User: How does a small protein grip a surface where hydrophobic side chains lie among many positively charged arginines? That is the problem posed by this site on the ribonuclease P protein component from Flaviflexus.

The target sequence is: MLPAHNRMRTSGDFRATIRGGVRGRAHSLMVHLCSPDRAGTADQDSALVGFVVPKTVGNAIKRNRVRRQLRHLMRDRLDRLHPGESLVIRVFPDAAGLTADALARDLDRAWSNATGLSR

The starting minibinder, 94 residues long, is: SEEEREELEDMRAAVYIDVMDAMEKVYKGSLSEAEKDEIMDAMEDGIDEVAAEVGARGDEKEHARRVARKVLKKYGGDPRVRKVAEELLRDAQQ

Reply: It has to pay for stripping water from charged groups while also matching the surface's shape. All structures here, and whether each swap helps or hurts binding, come from computation, with no experimental check. Each variant is compared with the parent sequence, meaning the best binder up to that point.

User: In the binder's first helix, D10 forms salt bridges with the target's R23 and R90. What does D10W do?

Reply: It is predicted to weaken binding. No reliable pose emerges, but tryptophan probably puts bulk where the arginines favor a negative charge.

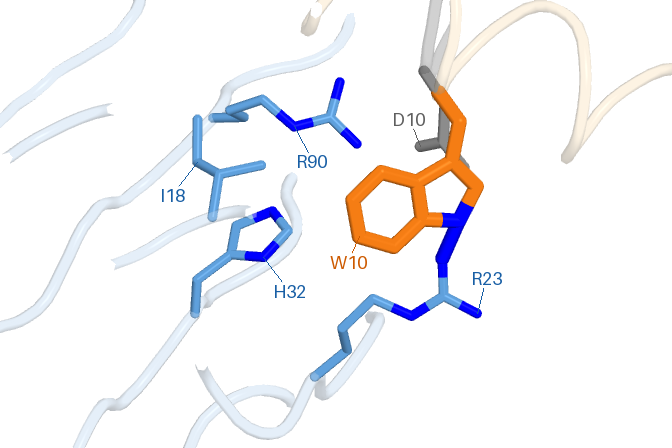
D10W near target I18, R23, H32 and R90, with the old side chain gray, the new one orange and target residues blue. In every panel, a dashed line is a polar contact in that particular model; a bond that most other predictions lack is treated as absent in the text.

User: On the same helix, I17 rests against target F14, R15 and I18. What about I17E?

Reply: The modelled interaction gets weaker. The new contacts are uncertain, though burying a carboxylate against hydrophobic side chains is likely costly, even with an arginine nearby.

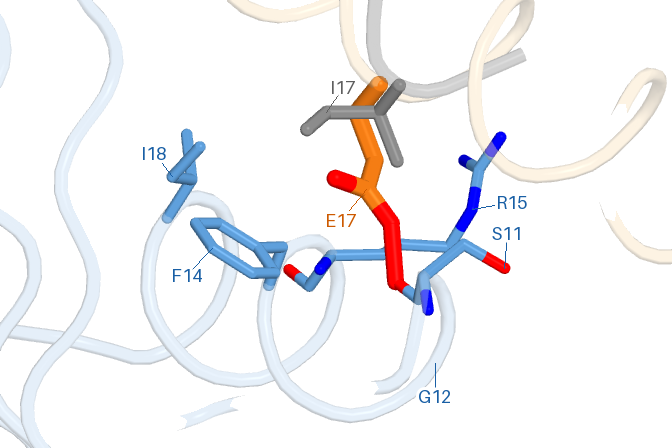
I17E beside target F14, R15 and I18.

User: E44, in the binder's second helix, lies against target P54 and K55 and hydrogen-bonds to the K55 backbone. How does E44L fare?

Reply: It underperforms in silico, with no dependable placement on the target. Leucine's side chain cannot accept a hydrogen bond, which may be the cause.

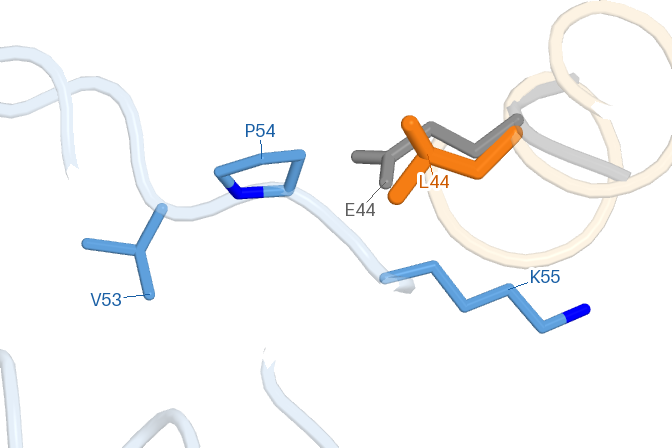
E44L laid onto the parent's pose, near target V53, P54 and K55.

User: Binder D18, in the first helix, pairs with the charge of target R15. What happens with D18F?

Reply: Predicted binding weakens, and the pose is unclear. Phenylalanine cannot keep the salt bridge, and its ring presumably offers too little in return.

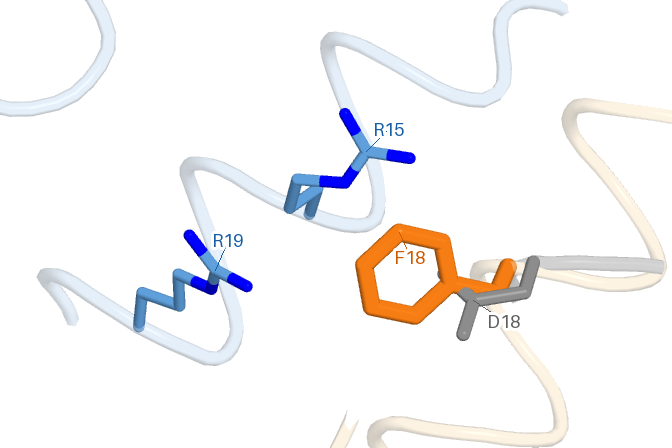
D18F with target R15 and R19.

User: What if E44Q replaces the glutamate that meets target P54 and the K55 backbone?

Reply: The modelled interaction is essentially unchanged, so the parent sequence stays. Glutamine preserves both the packing and the hydrogen bond. Set beside E44L, this suggests that accepting the bond matters more than carrying a charge.

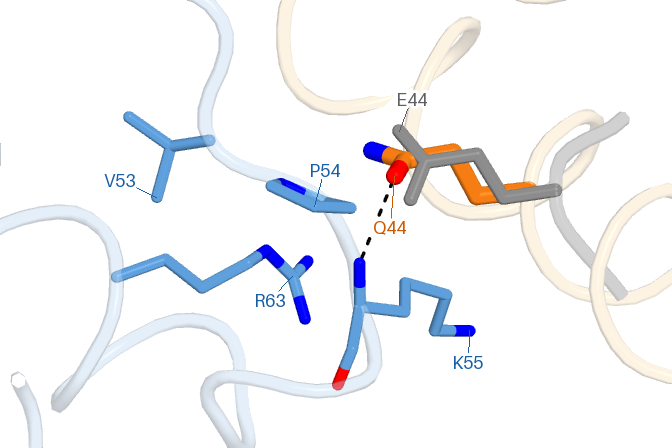
E44Q near target P54, K55 and R63.

User: I17L exchanges the isoleucine against target F14, R15 and I18 for its isomer. What follows?

Reply: This variant underperforms in silico and has no trustworthy pose. Leucine is similarly hydrophobic but branches farther from the backbone, so shape appears to count here too.

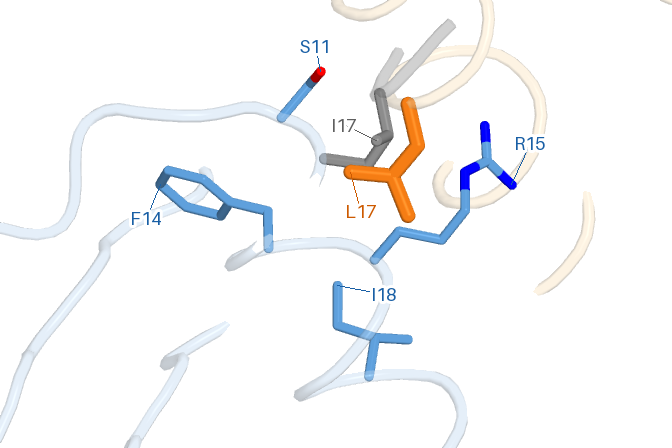
I17L next to target F14, R15 and I18.

User: Binder D21, in the first helix, hydrogen-bonds to target S11. What does D21K bring?

Reply: It is predicted to strengthen binding greatly and becomes the parent sequence. K21 only grazes target S11 and R15, while binder M20 gains packing against S11. The helix may settle more snugly without the aspartate, but these contacts do not really explain so large a gain from a lysine near an arginine.

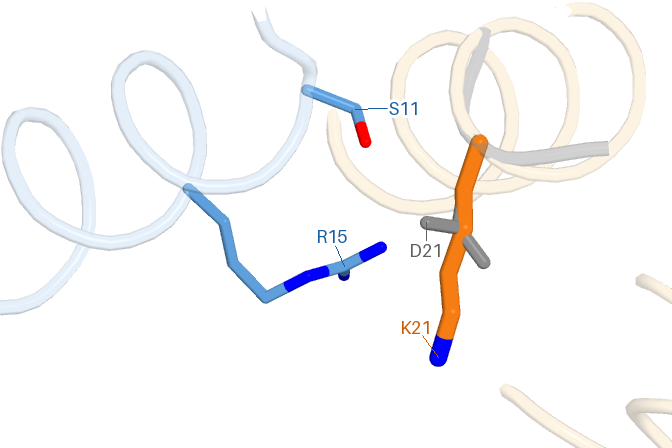
D21K alongside target S11 and R15.

User: Binder I17 now touches target S11 as well as F14, R15 and I18. How does I17R compare?

Reply: The modelled interaction gets much weaker, with no convincing pose. Arginine probably disrupts the hydrophobic fit and brings a like charge toward target R15.

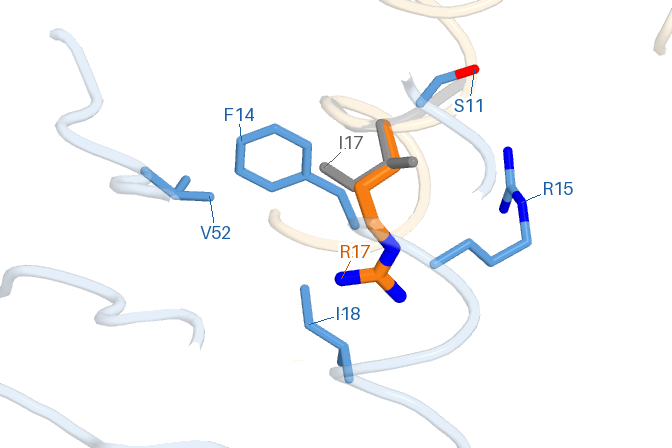
I17R overlaid on the parent's pose, with target S11, F14, R15 and I18.

User: And E44Y, at the glutamate that packs along target P54 and K55 and bonds to the latter's backbone?

Reply: It underperforms by a wide margin in silico. Tyrosine retains the packing but loses the hydrogen bond, and a new salt bridge from binder E6 to target R23 does not compensate. As with leucine, the missing backbone bond is the likely problem.

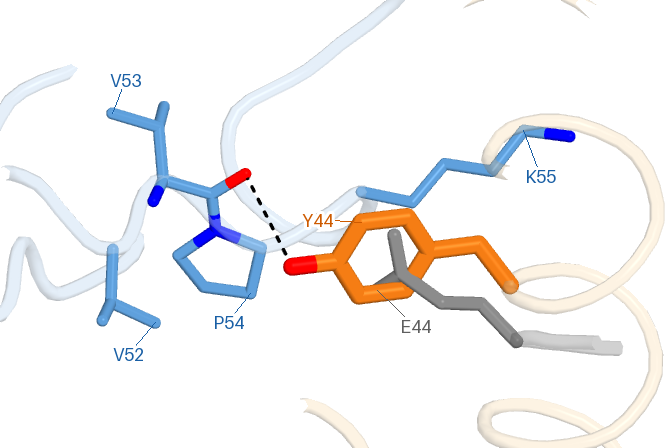
E44Y beside target V52, V53, P54 and K55.

User: A13, in the binder's first helix, contacts target R90. What is the effect of A13L?

Reply: The modelled interaction gets stronger, and the swap joins D21K in the parent sequence. Leucine reaches target I18 and V52 as well as R90. It seems to fill hydrophobic space that alanine leaves empty, outweighing the loss of binder D10's salt bridge to R90.

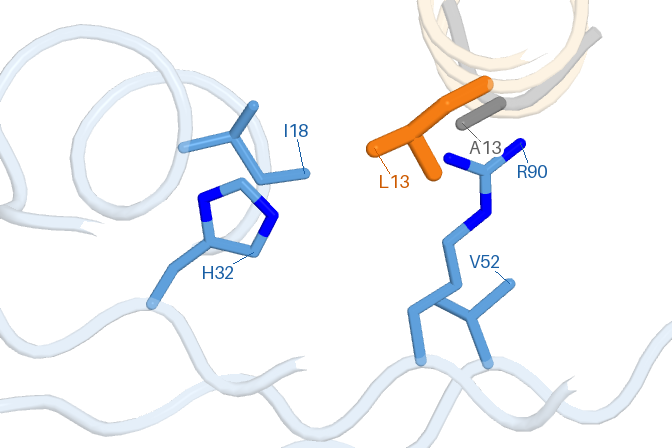
A13L among target I18, H32, V52 and R90.

User: With L13 against target I18, V52 and R90, what does L13Y do?

Reply: It is predicted to weaken binding sharply. Tyrosine keeps target V52 and R90 and hydrogen-bonds to the backbone of target V91, while binder D10 regains its bridge to R90. Contact with target I18 disappears, however, suggesting that the ring fits this space poorly despite the added polar bonds.

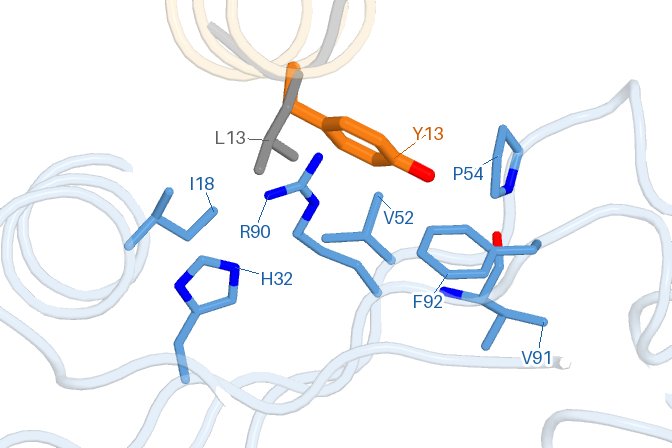
L13Y with target I18, V52, R90 and V91.

User: E24, in the binder's first helix, lies against target T10 and S11 and hydrogen-bonds to both the backbone and side chain of S11. What about E24S?

Reply: Computed binding becomes far weaker. Serine makes no lasting contact, and binder M20 loses its packing on target S11. The side chain is probably too short to span the gap.

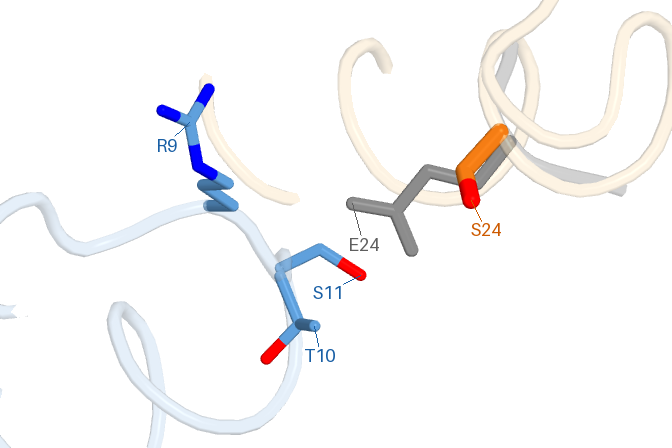
E24S near target R9, T10 and S11.

User: D48, in the binder's second helix, only brushes target K55 and T56. How does D48H turn out?

Reply: It outperforms in silico, making the parent sequence D21K+A13L+D48H. Histidine touches the same residues just as lightly, so the contacts leave the gain unexplained.

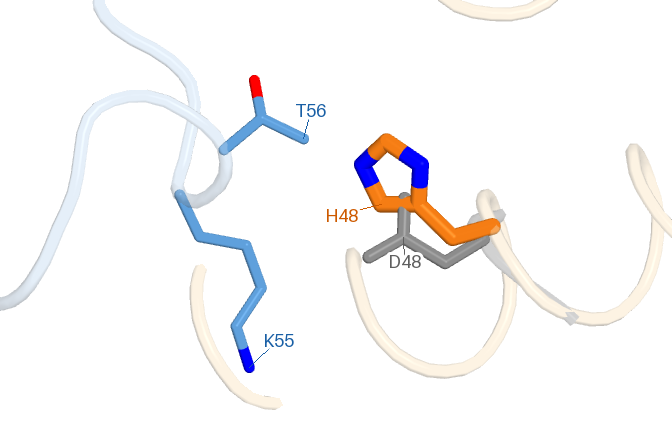
D48H beside target K55 and T56.

User: In this parent sequence, I17 still sits against target S11, F14, R15 and I18. What does I17E do here?

Reply: The swap is predicted to weaken binding severely, again without a reliable pose. The swaps carried forward apparently do not make this hydrophobic spot hospitable to a charge.

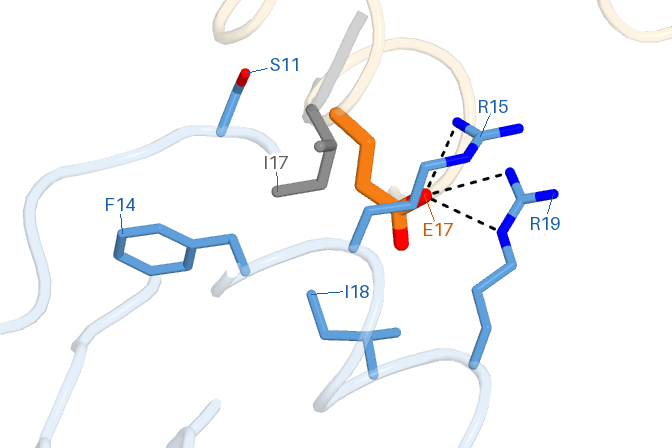
I17E with target S11, F14, R15, I18 and R19.

User: Binder Y16, in the first helix, leans on target V52. What comes of Y16E?

Reply: The modelled interaction gets much weaker. Glutamate trades that packing for a salt bridge with target R90. Meanwhile, binder D37 loses its bridge to target R63, and binder D41 loses its backbone hydrogen bond and bridge to target K55. The ring may therefore help seat the second helix as well.

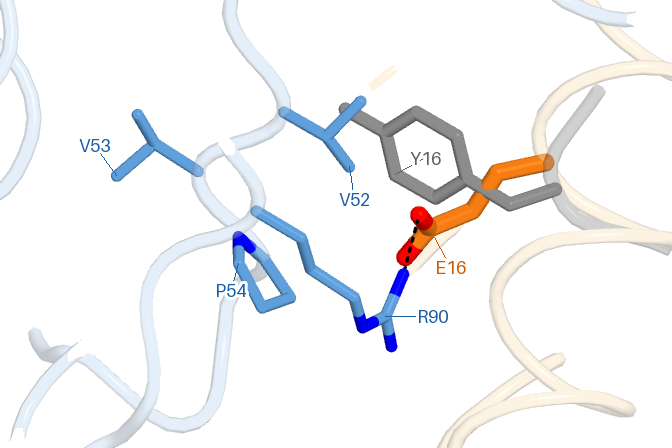
Y16E near target V52, P54 and R90.

User: E9, early in the binder's first helix, has a salt bridge to target R25 and a backbone hydrogen bond with target R90. How does E9L do?

Reply: It underperforms heavily in silico, and its placement is uncertain. Losing the acid plausibly leaves target R25 without a partner, close to the like charge of binder R5.

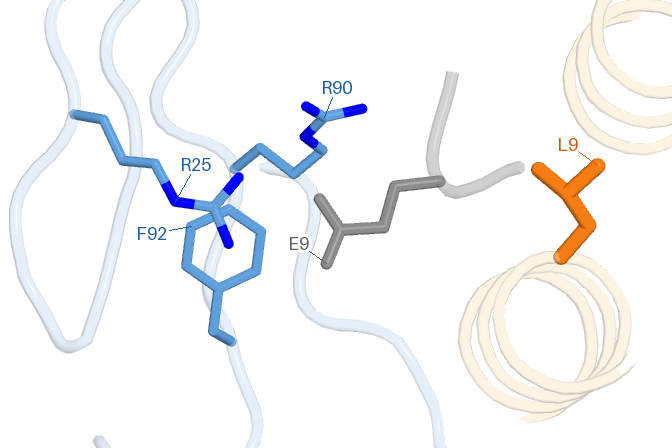
E9L superimposed on the parent's pose, beside target R25, R90 and F92.

User: L13A puts alanine back where leucine touches target I18, V52 and R90. What is the result?

Reply: The reversal is predicted to weaken binding. Alanine reaches only R90; binder E9 gains packing on target F92, and binder D37 loses its bridge to target R63. This supports the idea that leucine contributes by reaching the hydrophobic residues.

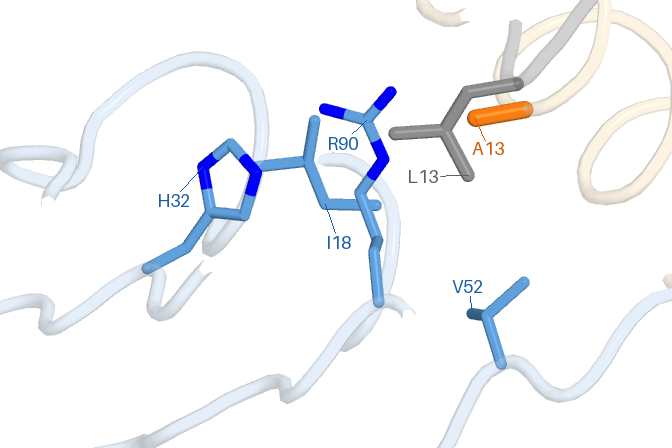
L13A amid target I18, H32, V52 and R90.

User: Binder M20, in the first helix, nestles against target S11 and F14. What happens with M20K?

Reply: Modelled binding weakens greatly. Lysine still meets F14 but no longer S11, and binder D41 loses its salt bridge to target K55. Its chain seems to mimic methionine only partly, while adding a charge to a nonpolar contact on an already positive target.

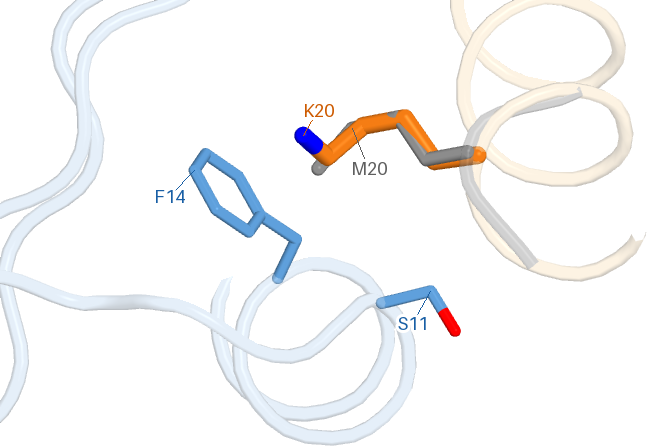
M20K next to target S11 and F14.

User: What about L13F, replacing the leucine that contacts target I18, V52 and R90?

Reply: In silico, it strongly underperforms the parent sequence. Phenylalanine keeps V52 and R90 but misses I18, and binder D41's salt bridge to target K55 is lost. Since tyrosine also misses I18, the ring's size and flat shape are likelier culprits than tyrosine's hydroxyl.

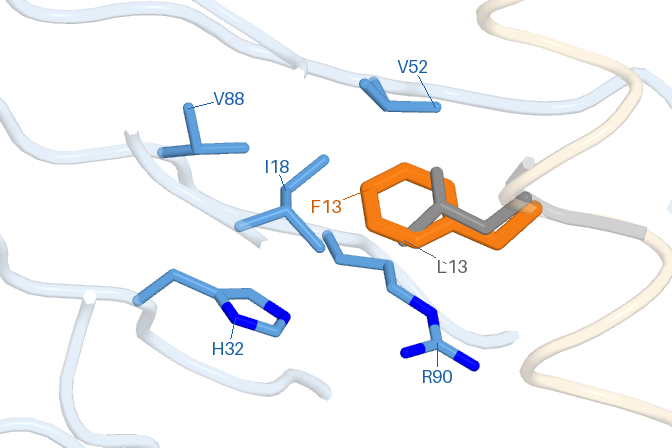
L13F among target I18, H32, V52 and R90.

User: Which design comes out best overall?

Reply: D21K+A13L+D48H, which is predicted to bind far more strongly than the start and has a confidently modelled interface.

Its sequence is: SEEEREELEDMRLAVYIDVMKAMEKVYKGSLSEAEKDEIMDAMEDGIHEVAAEVGARGDEKEHARRVARKVLKKYGGDPRVRKVAEELLRDAQQ

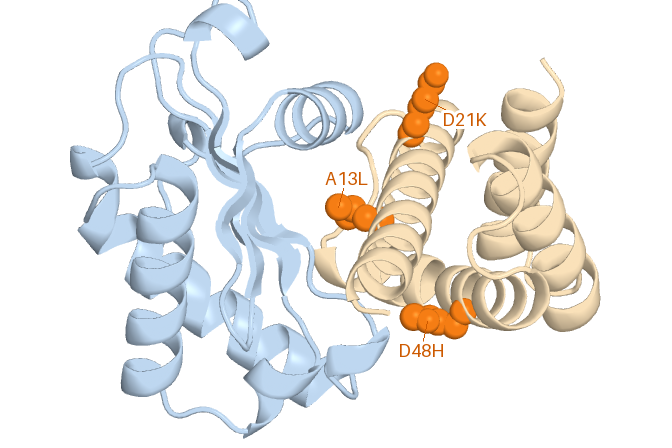
The whole final complex, with the target pale blue, the binder pale orange and side chains that differ from the start as orange spheres.

User: What does this target want from a binder?

Reply: The predictions favor a closely fitted hydrophobic center on the first helix. That means leucine at 13 against target I18, V52 and R90, tyrosine at 16 against target V52, isoleucine at 17 against target F14 and I18, and methionine at 20 against target S11 and F14. They also favor long hydrogen-bond acceptors that reach the target's backbone: glutamate at 24 for S11, and glutamate or glutamine at 44 for K55.

Around these, acids meet the target's positive charges. Binder E9 pairs with target R25, D10 with target R23 and R90, and D18 with target R15. Binder D37, D41, D45 and E60 also form modelled salt bridges, though no swap tests them. Acid is not preferred everywhere, since lysine at 21 and histidine at 48 both outperform aspartate in silico while making little contact.

The predictions disfavor charges at 16, 17 and 20, even a change of branching at 17, alanine or aromatic rings at 13, a short side chain at 24, and hydrophobic or aromatic replacements at 9, 10, 18 and 44.